The starting design was a 112-residue nanobody (VHH) against bacterial D,D-heptose 1,7-bisphosphate phosphatase.

Target: MNKVLFLDRDGVINVEKHYLYKIEDFEFIDGVFEACRYFISCGYQIIIITNQGGISKGLYTQKDFEILTLWMLEAFKKEHIEILAVYHCPHHPDMGDVCACRKPKTGMIEKACSDFEIDLANSILIGDKNSDIECGISARIGKNYLISTGYKIDKNIFGVKILDNLKDLVKKEKDE

Starting binder: EVQLVESGGGLVQAGGSLRLSCVASGIYFSISSMAWYRQPPGNERDWVATITSSGTRYADSVKGRFTVSRDNAKNTLYLQMNSLEPEDTATYYCWDPILQIWGQGTLVTVSS

All structures and binding effects here were predicted by computation, and none is an experimental finding. Numbering runs sequentially along each chain, without an antibody scheme.

The binder's CDR3 lay against target strand A85–H88, with binder P97 hydrogen-bonded to target V86, backbone to backbone. CDR2 gathered around target F116, while binder Y37 and W95 met target K111 and D115. This design was the first baseline, and substitutions were carried forward only where stated.

## Mutant 1: S33N/S53R

Binder S33 rested on target F116, and S53 grazed target E82. For binding, S33N/S53R was predicted to be highly detrimental. No reliable pose emerged, so contacts could not explain the loss.

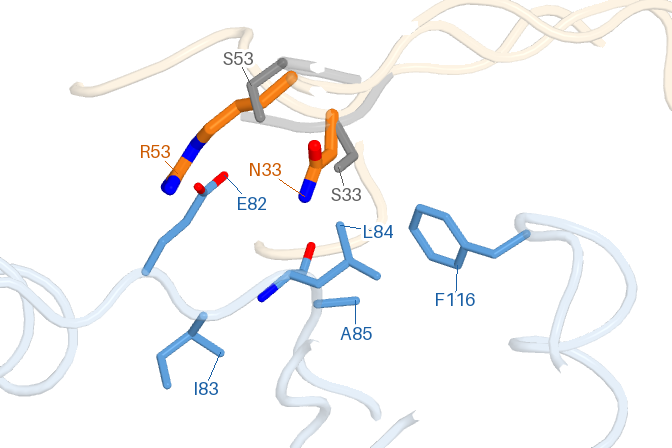
S33N/S53R overlaid on the baseline pose near target E82, L84 and F116, with old side chains gray, new ones orange and target residues blue. These views use one predicted model apiece and draw its polar contacts as dashes; the text goes by what most predictions agree on, which may be fewer bonds.

## Mutant 2: S53R/I98L

Binder S53 lay just within reach of target E82, and I98 touched target A85. S53R/I98L was likely beneficial for predicted binding, and it became the baseline.

R53 formed a salt bridge with target E82, and L98 reached target L73 and I83 as well as A85. Leucine branches farther from the backbone than isoleucine, which may suit this hydrophobic patch, although either substitution could have contributed.

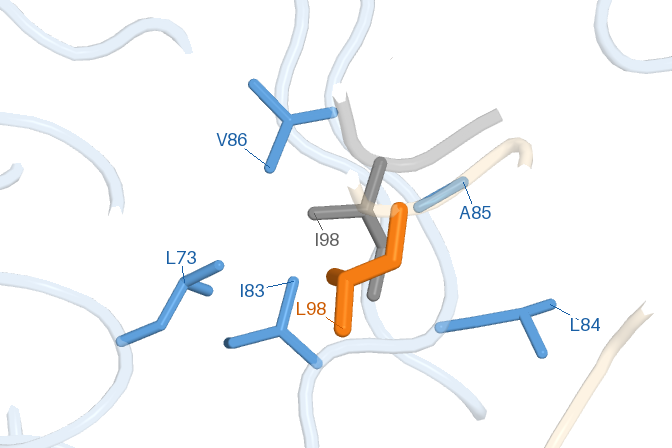
I98L beside target L73, I83 and A85.

## Mutant 3: S33T/P97D

Binder S33 and P97 both contacted target F116, and P97 also bonded to the target strand. The modelled mutant engaged the target far less strongly than the baseline did. Its placement was uncertain, but a carboxylate near target F116 and acidic D115 would plausibly be unfavorable.

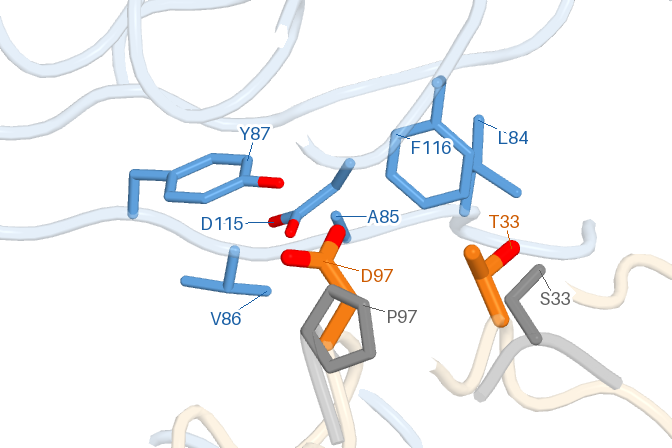
S33T/P97D overlaid on the baseline pose near target V86, D115 and F116.

## Mutant 4: Y28D/T50Y/L98V

Binder Y28 touched target L70, T50 bonded to the backbone of target D115, and L98 occupied the hydrophobic patch. These substitutions seemed to leave predicted affinity much lower. No dependable pose resulted; tyrosine may have crowded position 50 while the others gave up nonpolar surface.

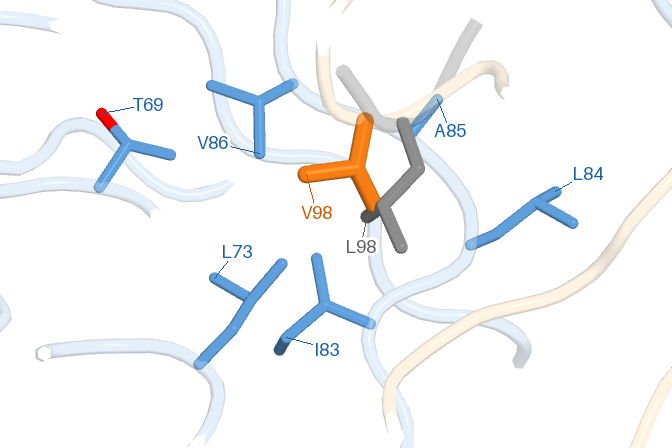
L98V beside target L73, I83 and A85.

## Mutant 5: S33D/R53D/R57K

Binder S33 touched target F116, R53 paired with target E82, and R57 bonded to the target backbone at S114–F116. Carrying S33D/R53D/R57K, the nanobody was expected to be a far weaker binder. It could not be placed reliably. D53 may have repelled target E82, and lysine cannot reproduce arginine's spread of hydrogen bonds.

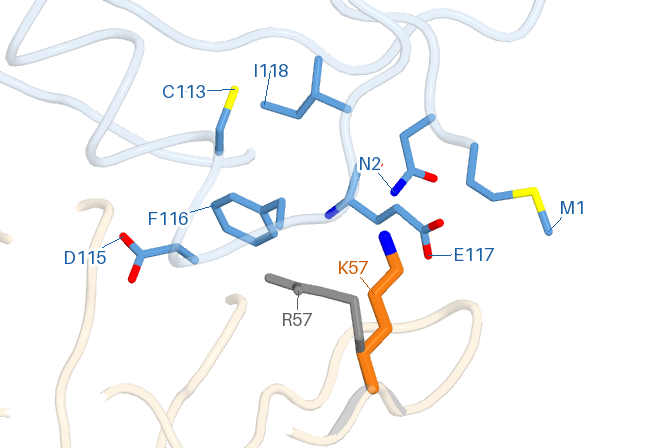
R57K overlaid on the baseline pose near target D115, F116 and E117.

## Mutant 6: S33N/G55S/Q100M

Binder S33 touched target F116, G55 had no lasting contact, and Q100 bonded to the backbone of target V86. For binding, the combination was computed to be beneficial, and it became the baseline.

M100 lay against target F65, E66, T69 and V86, suggesting that a flexible nonpolar chain suited this site. N33 still touched target F116, S55 stayed free, and binder W47 and R57 gained bonds to the target backbone. N33 and R53, unfavorable together in mutant 1, were apparently tolerated in this background.

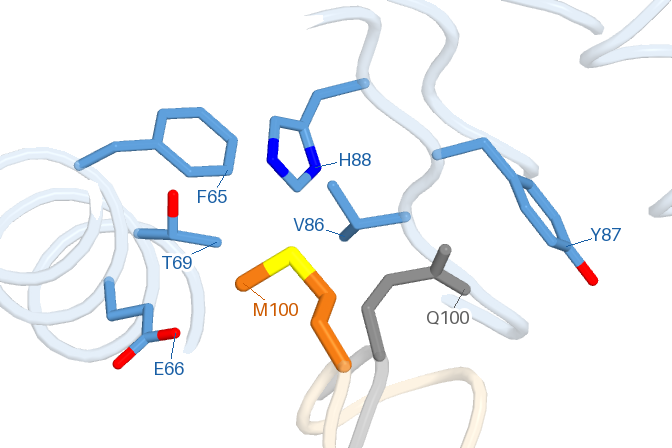
Q100M beside target F65, E66, T69 and V86.

## Mutant 7: W95M/L99S

Binder W95 leaned on target K111 and hydrogen-bonded to D115, while L99 brushed target L70. Relative to the baseline, W95M/L99S was likely very detrimental to modelled binding. The pose was unresolved, perhaps because methionine lacks tryptophan's broad ring and NH donor.

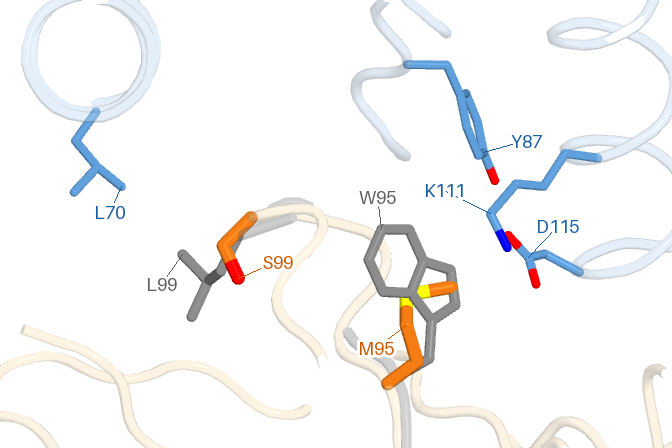
W95M/L99S overlaid on the baseline pose near target L70, K111 and D115.

## Mutant 8: R53Y/W95F

Binder R53 only grazed target E82 in this baseline, and W95 spanned target K111 and D115. The mutant was predicted to engage the target much less strongly. No clear pose formed. Phenylalanine is aromatic but cannot donate the hydrogen bond, which may have mattered, as may the lost charge at 53.

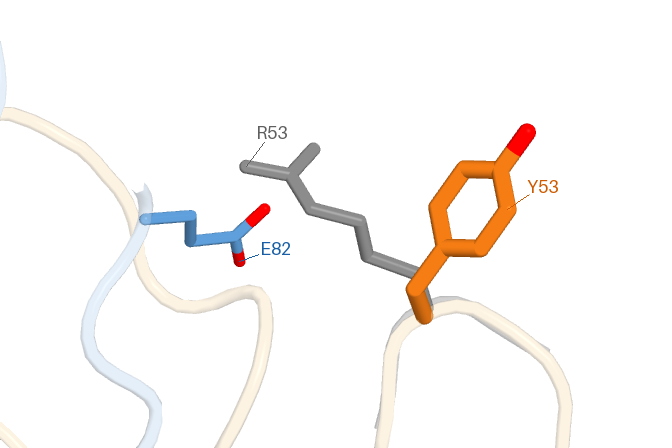
R53Y overlaid on the baseline pose near target E82.

## Mutant 9: Y28K/R57Y/W95N

Binder Y28 skimmed target K77, R57 bonded to the backbone of target C113, S114 and F116, and W95 bonded to target D115. The substitutions appeared to leave computed affinity far lower. No trustworthy pose remained, possibly because two anchoring side chains went at once.

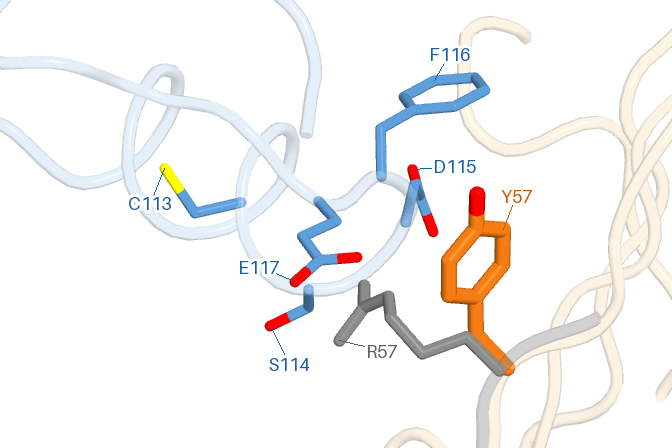
R57Y overlaid on the baseline pose near target C113–E117.

## Mutant 10: F29S/I31V/S54R

Binder F29, I31 and S54 had no persistent target contact. Carrying these substitutions, the nanobody was predicted to bind about as well as the baseline, which was retained. The new residues likewise stayed off the target.

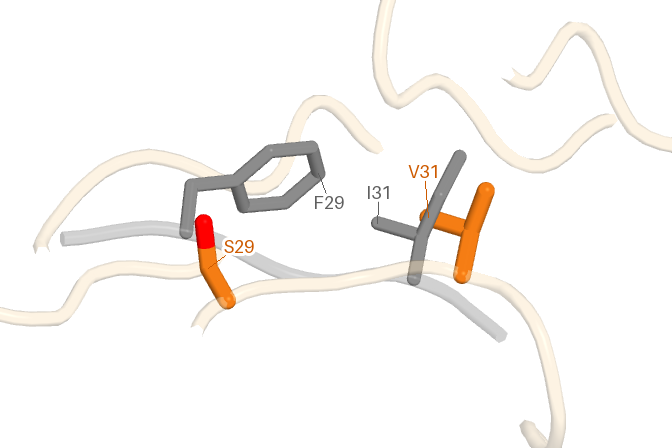
F29S/I31V, with no target residue close enough to draw.

## Mutant 11: Y28M/L98F/L99V

Binder L98 sat against target L73 and I83, while Y28 and L99 brushed target K77 and L70, respectively. For predicted binding, the trio was strongly detrimental. Its pose was uncertain; phenylalanine may have been too bulky at 98.

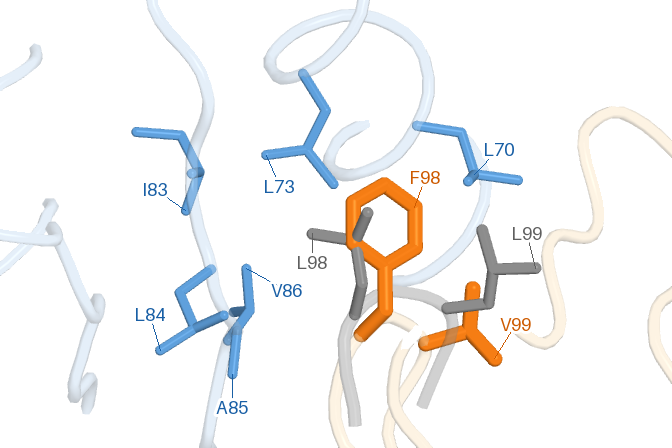
L98F/L99V beside target L70, L73 and I83.

## Mutant 12: F29S/S32N/S54R

None of binder F29, S32 and S54 touched the target consistently. This set was likely neutral for modelled binding and was not kept. The replacements also made no lasting contact, though binder N33 reached target L84 and P97 reached target A85.

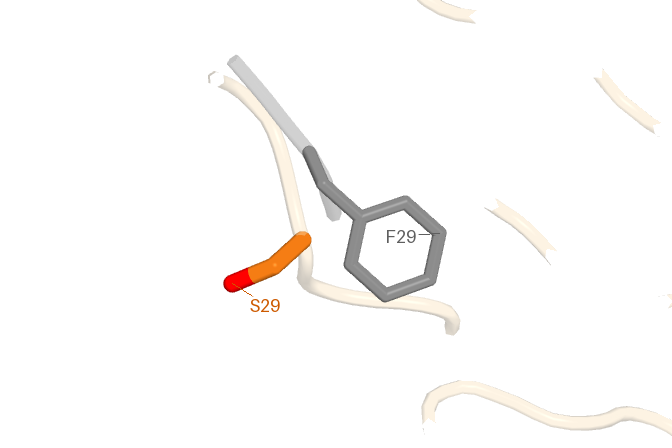
F29S, with the baseline binder overlaid on the new pose and no target residue in range.

## Mutant 13: R57K/P97F

Binder R57 bonded to the target backbone, and P97 nestled against target Y87 and F116. In the prediction, R57K/P97F engaged the target far less strongly than the baseline did. With no credible pose, crowding at 97 and lost hydrogen bonds at 57 were both possible causes.

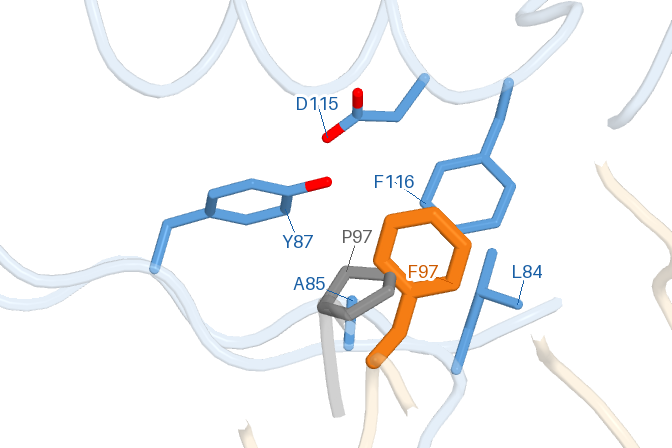
P97F beside target Y87, D115 and F116.

## Mutant 14: T50K/L98Y

Binder T50 bonded to the backbone of target D115, and L98 contacted target L73 and I83. T50K/L98Y seemed to leave expected affinity much lower. No settled pose emerged, and either larger side chain may have failed to fit.

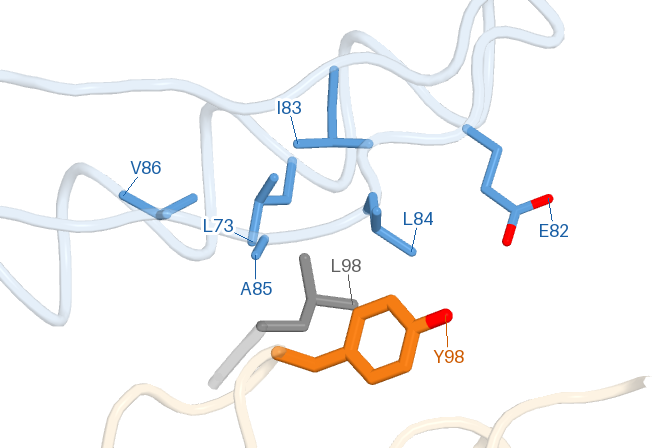
L98Y overlaid on the baseline pose near target L73 and I83.

## Mutant 15: Y28W/N33G/R53K

Binder N33 rested on target F116, while Y28 and R53 grazed target K77 and E82, respectively. With these substitutions, the modelled nanobody was probably a weaker binder than the baseline. W28 had no stable contact, G33 only skimmed target L84 and F116, and K53 remained marginal at target E82. Removing the side chain at 33 may have cost packing.

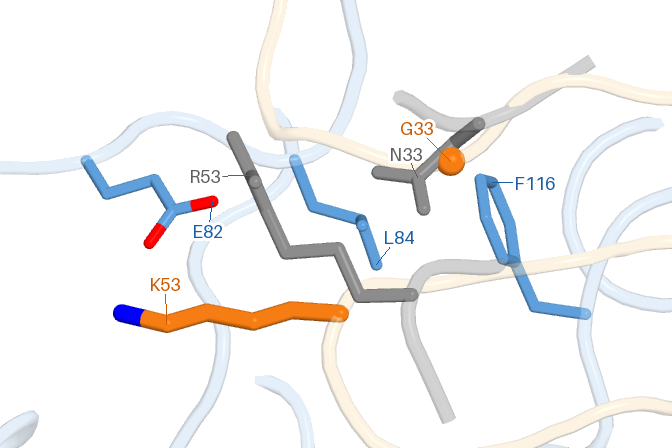
N33G/R53K beside target E82, L84 and F116.

## Mutant 16: P97L/L99Y

Binder P97 paired with the backbone of target V86, and L99 lightly touched target L70. For binding, P97L/L99Y was computed to be severely detrimental. The binder could not be placed reliably; proline's rigidity may have held CDR3 in shape for that pairing.

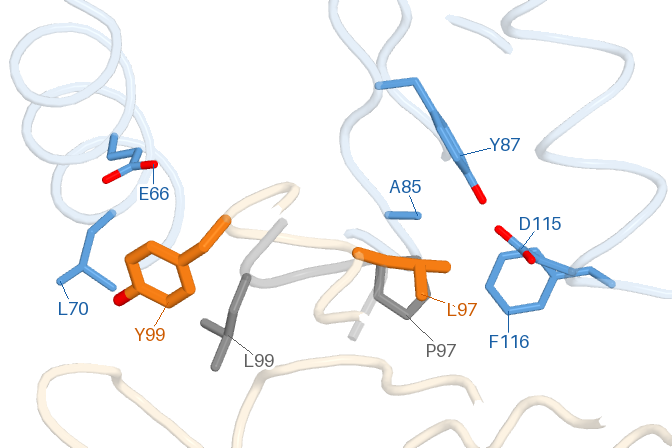
P97L/L99Y beside target L70, Y87 and F116.

## Mutant 17: F29S/I31V/S32N

Binder F29, I31 and S32, all in CDR1, lacked lasting target contacts. F29S/I31V/S32N was likely beneficial for predicted binding, and it became the baseline.

The new residues stayed off the target, but binder Y28 settled against target L70 and E74, and N33 shifted from target F116 to L84. This suggested an indirect effect on loop shape. Each substitution had appeared in a neutral mutant alongside S54R, so none could be credited alone.

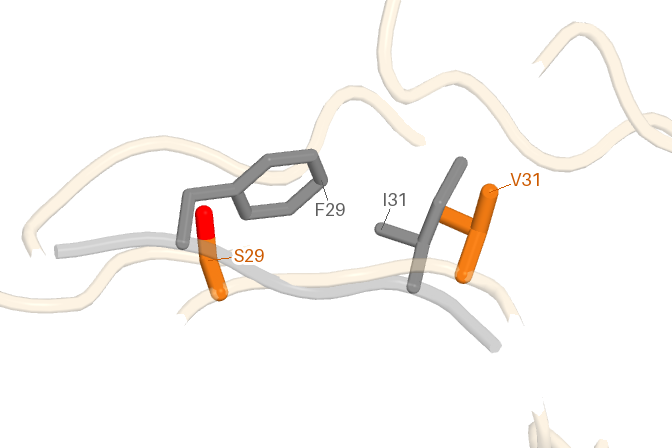
F29S/I31V, with no target residue near enough to show.

## Mutant 18: V31L/L98I/M100Q

Binder V31 was free of the target, L98 touched target L73, I83 and A85, and M100 touched target F65, T69 and V86. This mutant was predicted to engage the target much less strongly than the baseline.

L31 made no stable contact, I98 missed target I83, and Q100 turned to target Y87 and H88. Restoring the two starting residues probably sacrificed hydrophobic packing that a hydrogen bond to the target H88 backbone could not replace.

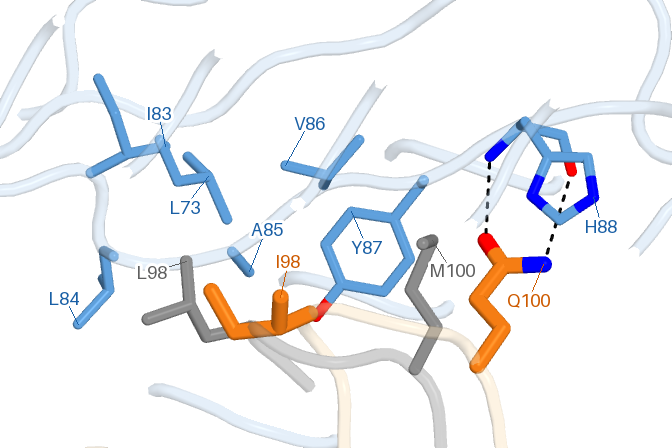
L98I/M100Q beside target L73, I83, Y87 and H88.

## The final design and what the target favored

Mutant 17 was the best overall, carrying F29S/I31V/S32N/S33N/S53R/G55S/I98L/Q100M. It was predicted to bind far better than the start, with a confidently modelled interface.

Final binder: EVQLVESGGGLVQAGGSLRLSCVASGIYSSVNNMAWYRQPPGNERDWVATITRSSTRYADSVKGRFTVSRDNAKNTLYLQMNSLEPEDTATYYCWDPLLMIWGQGTLVTVSS

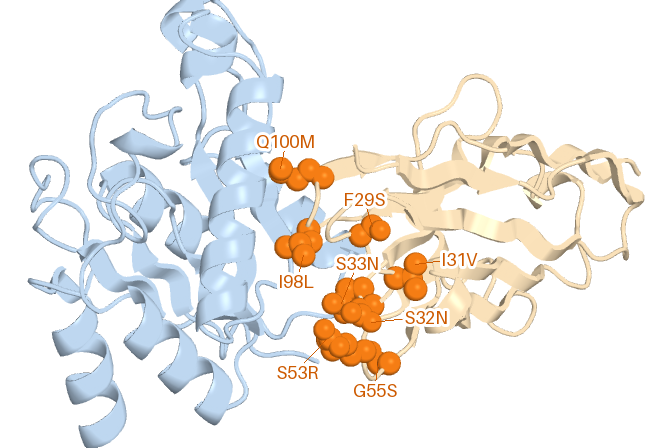
The final complex, with the target pale blue, the binder pale orange and side chains that differ from the start as orange spheres.

The predictions favored a CDR3 with proline at 97 against the target strand, leucine at 98 on target L73, I83 and A85, and methionine at 100 on target F65, T69 and V86. Around target K111–E117, they favored hydrogen-bond donors: binder Y37, W47, W95, a compact T50 and a far-reaching R57. At the edges, binder R53 paired with target E82, Y28 met target L70 and E74, and N33 touched target L84.

The predictions argued against replacing binder W95, P97 or R57, enlarging T50, or putting aromatic or beta-branched residues at 98. Those changes always came with other substitutions, so their individual costs remained inferences.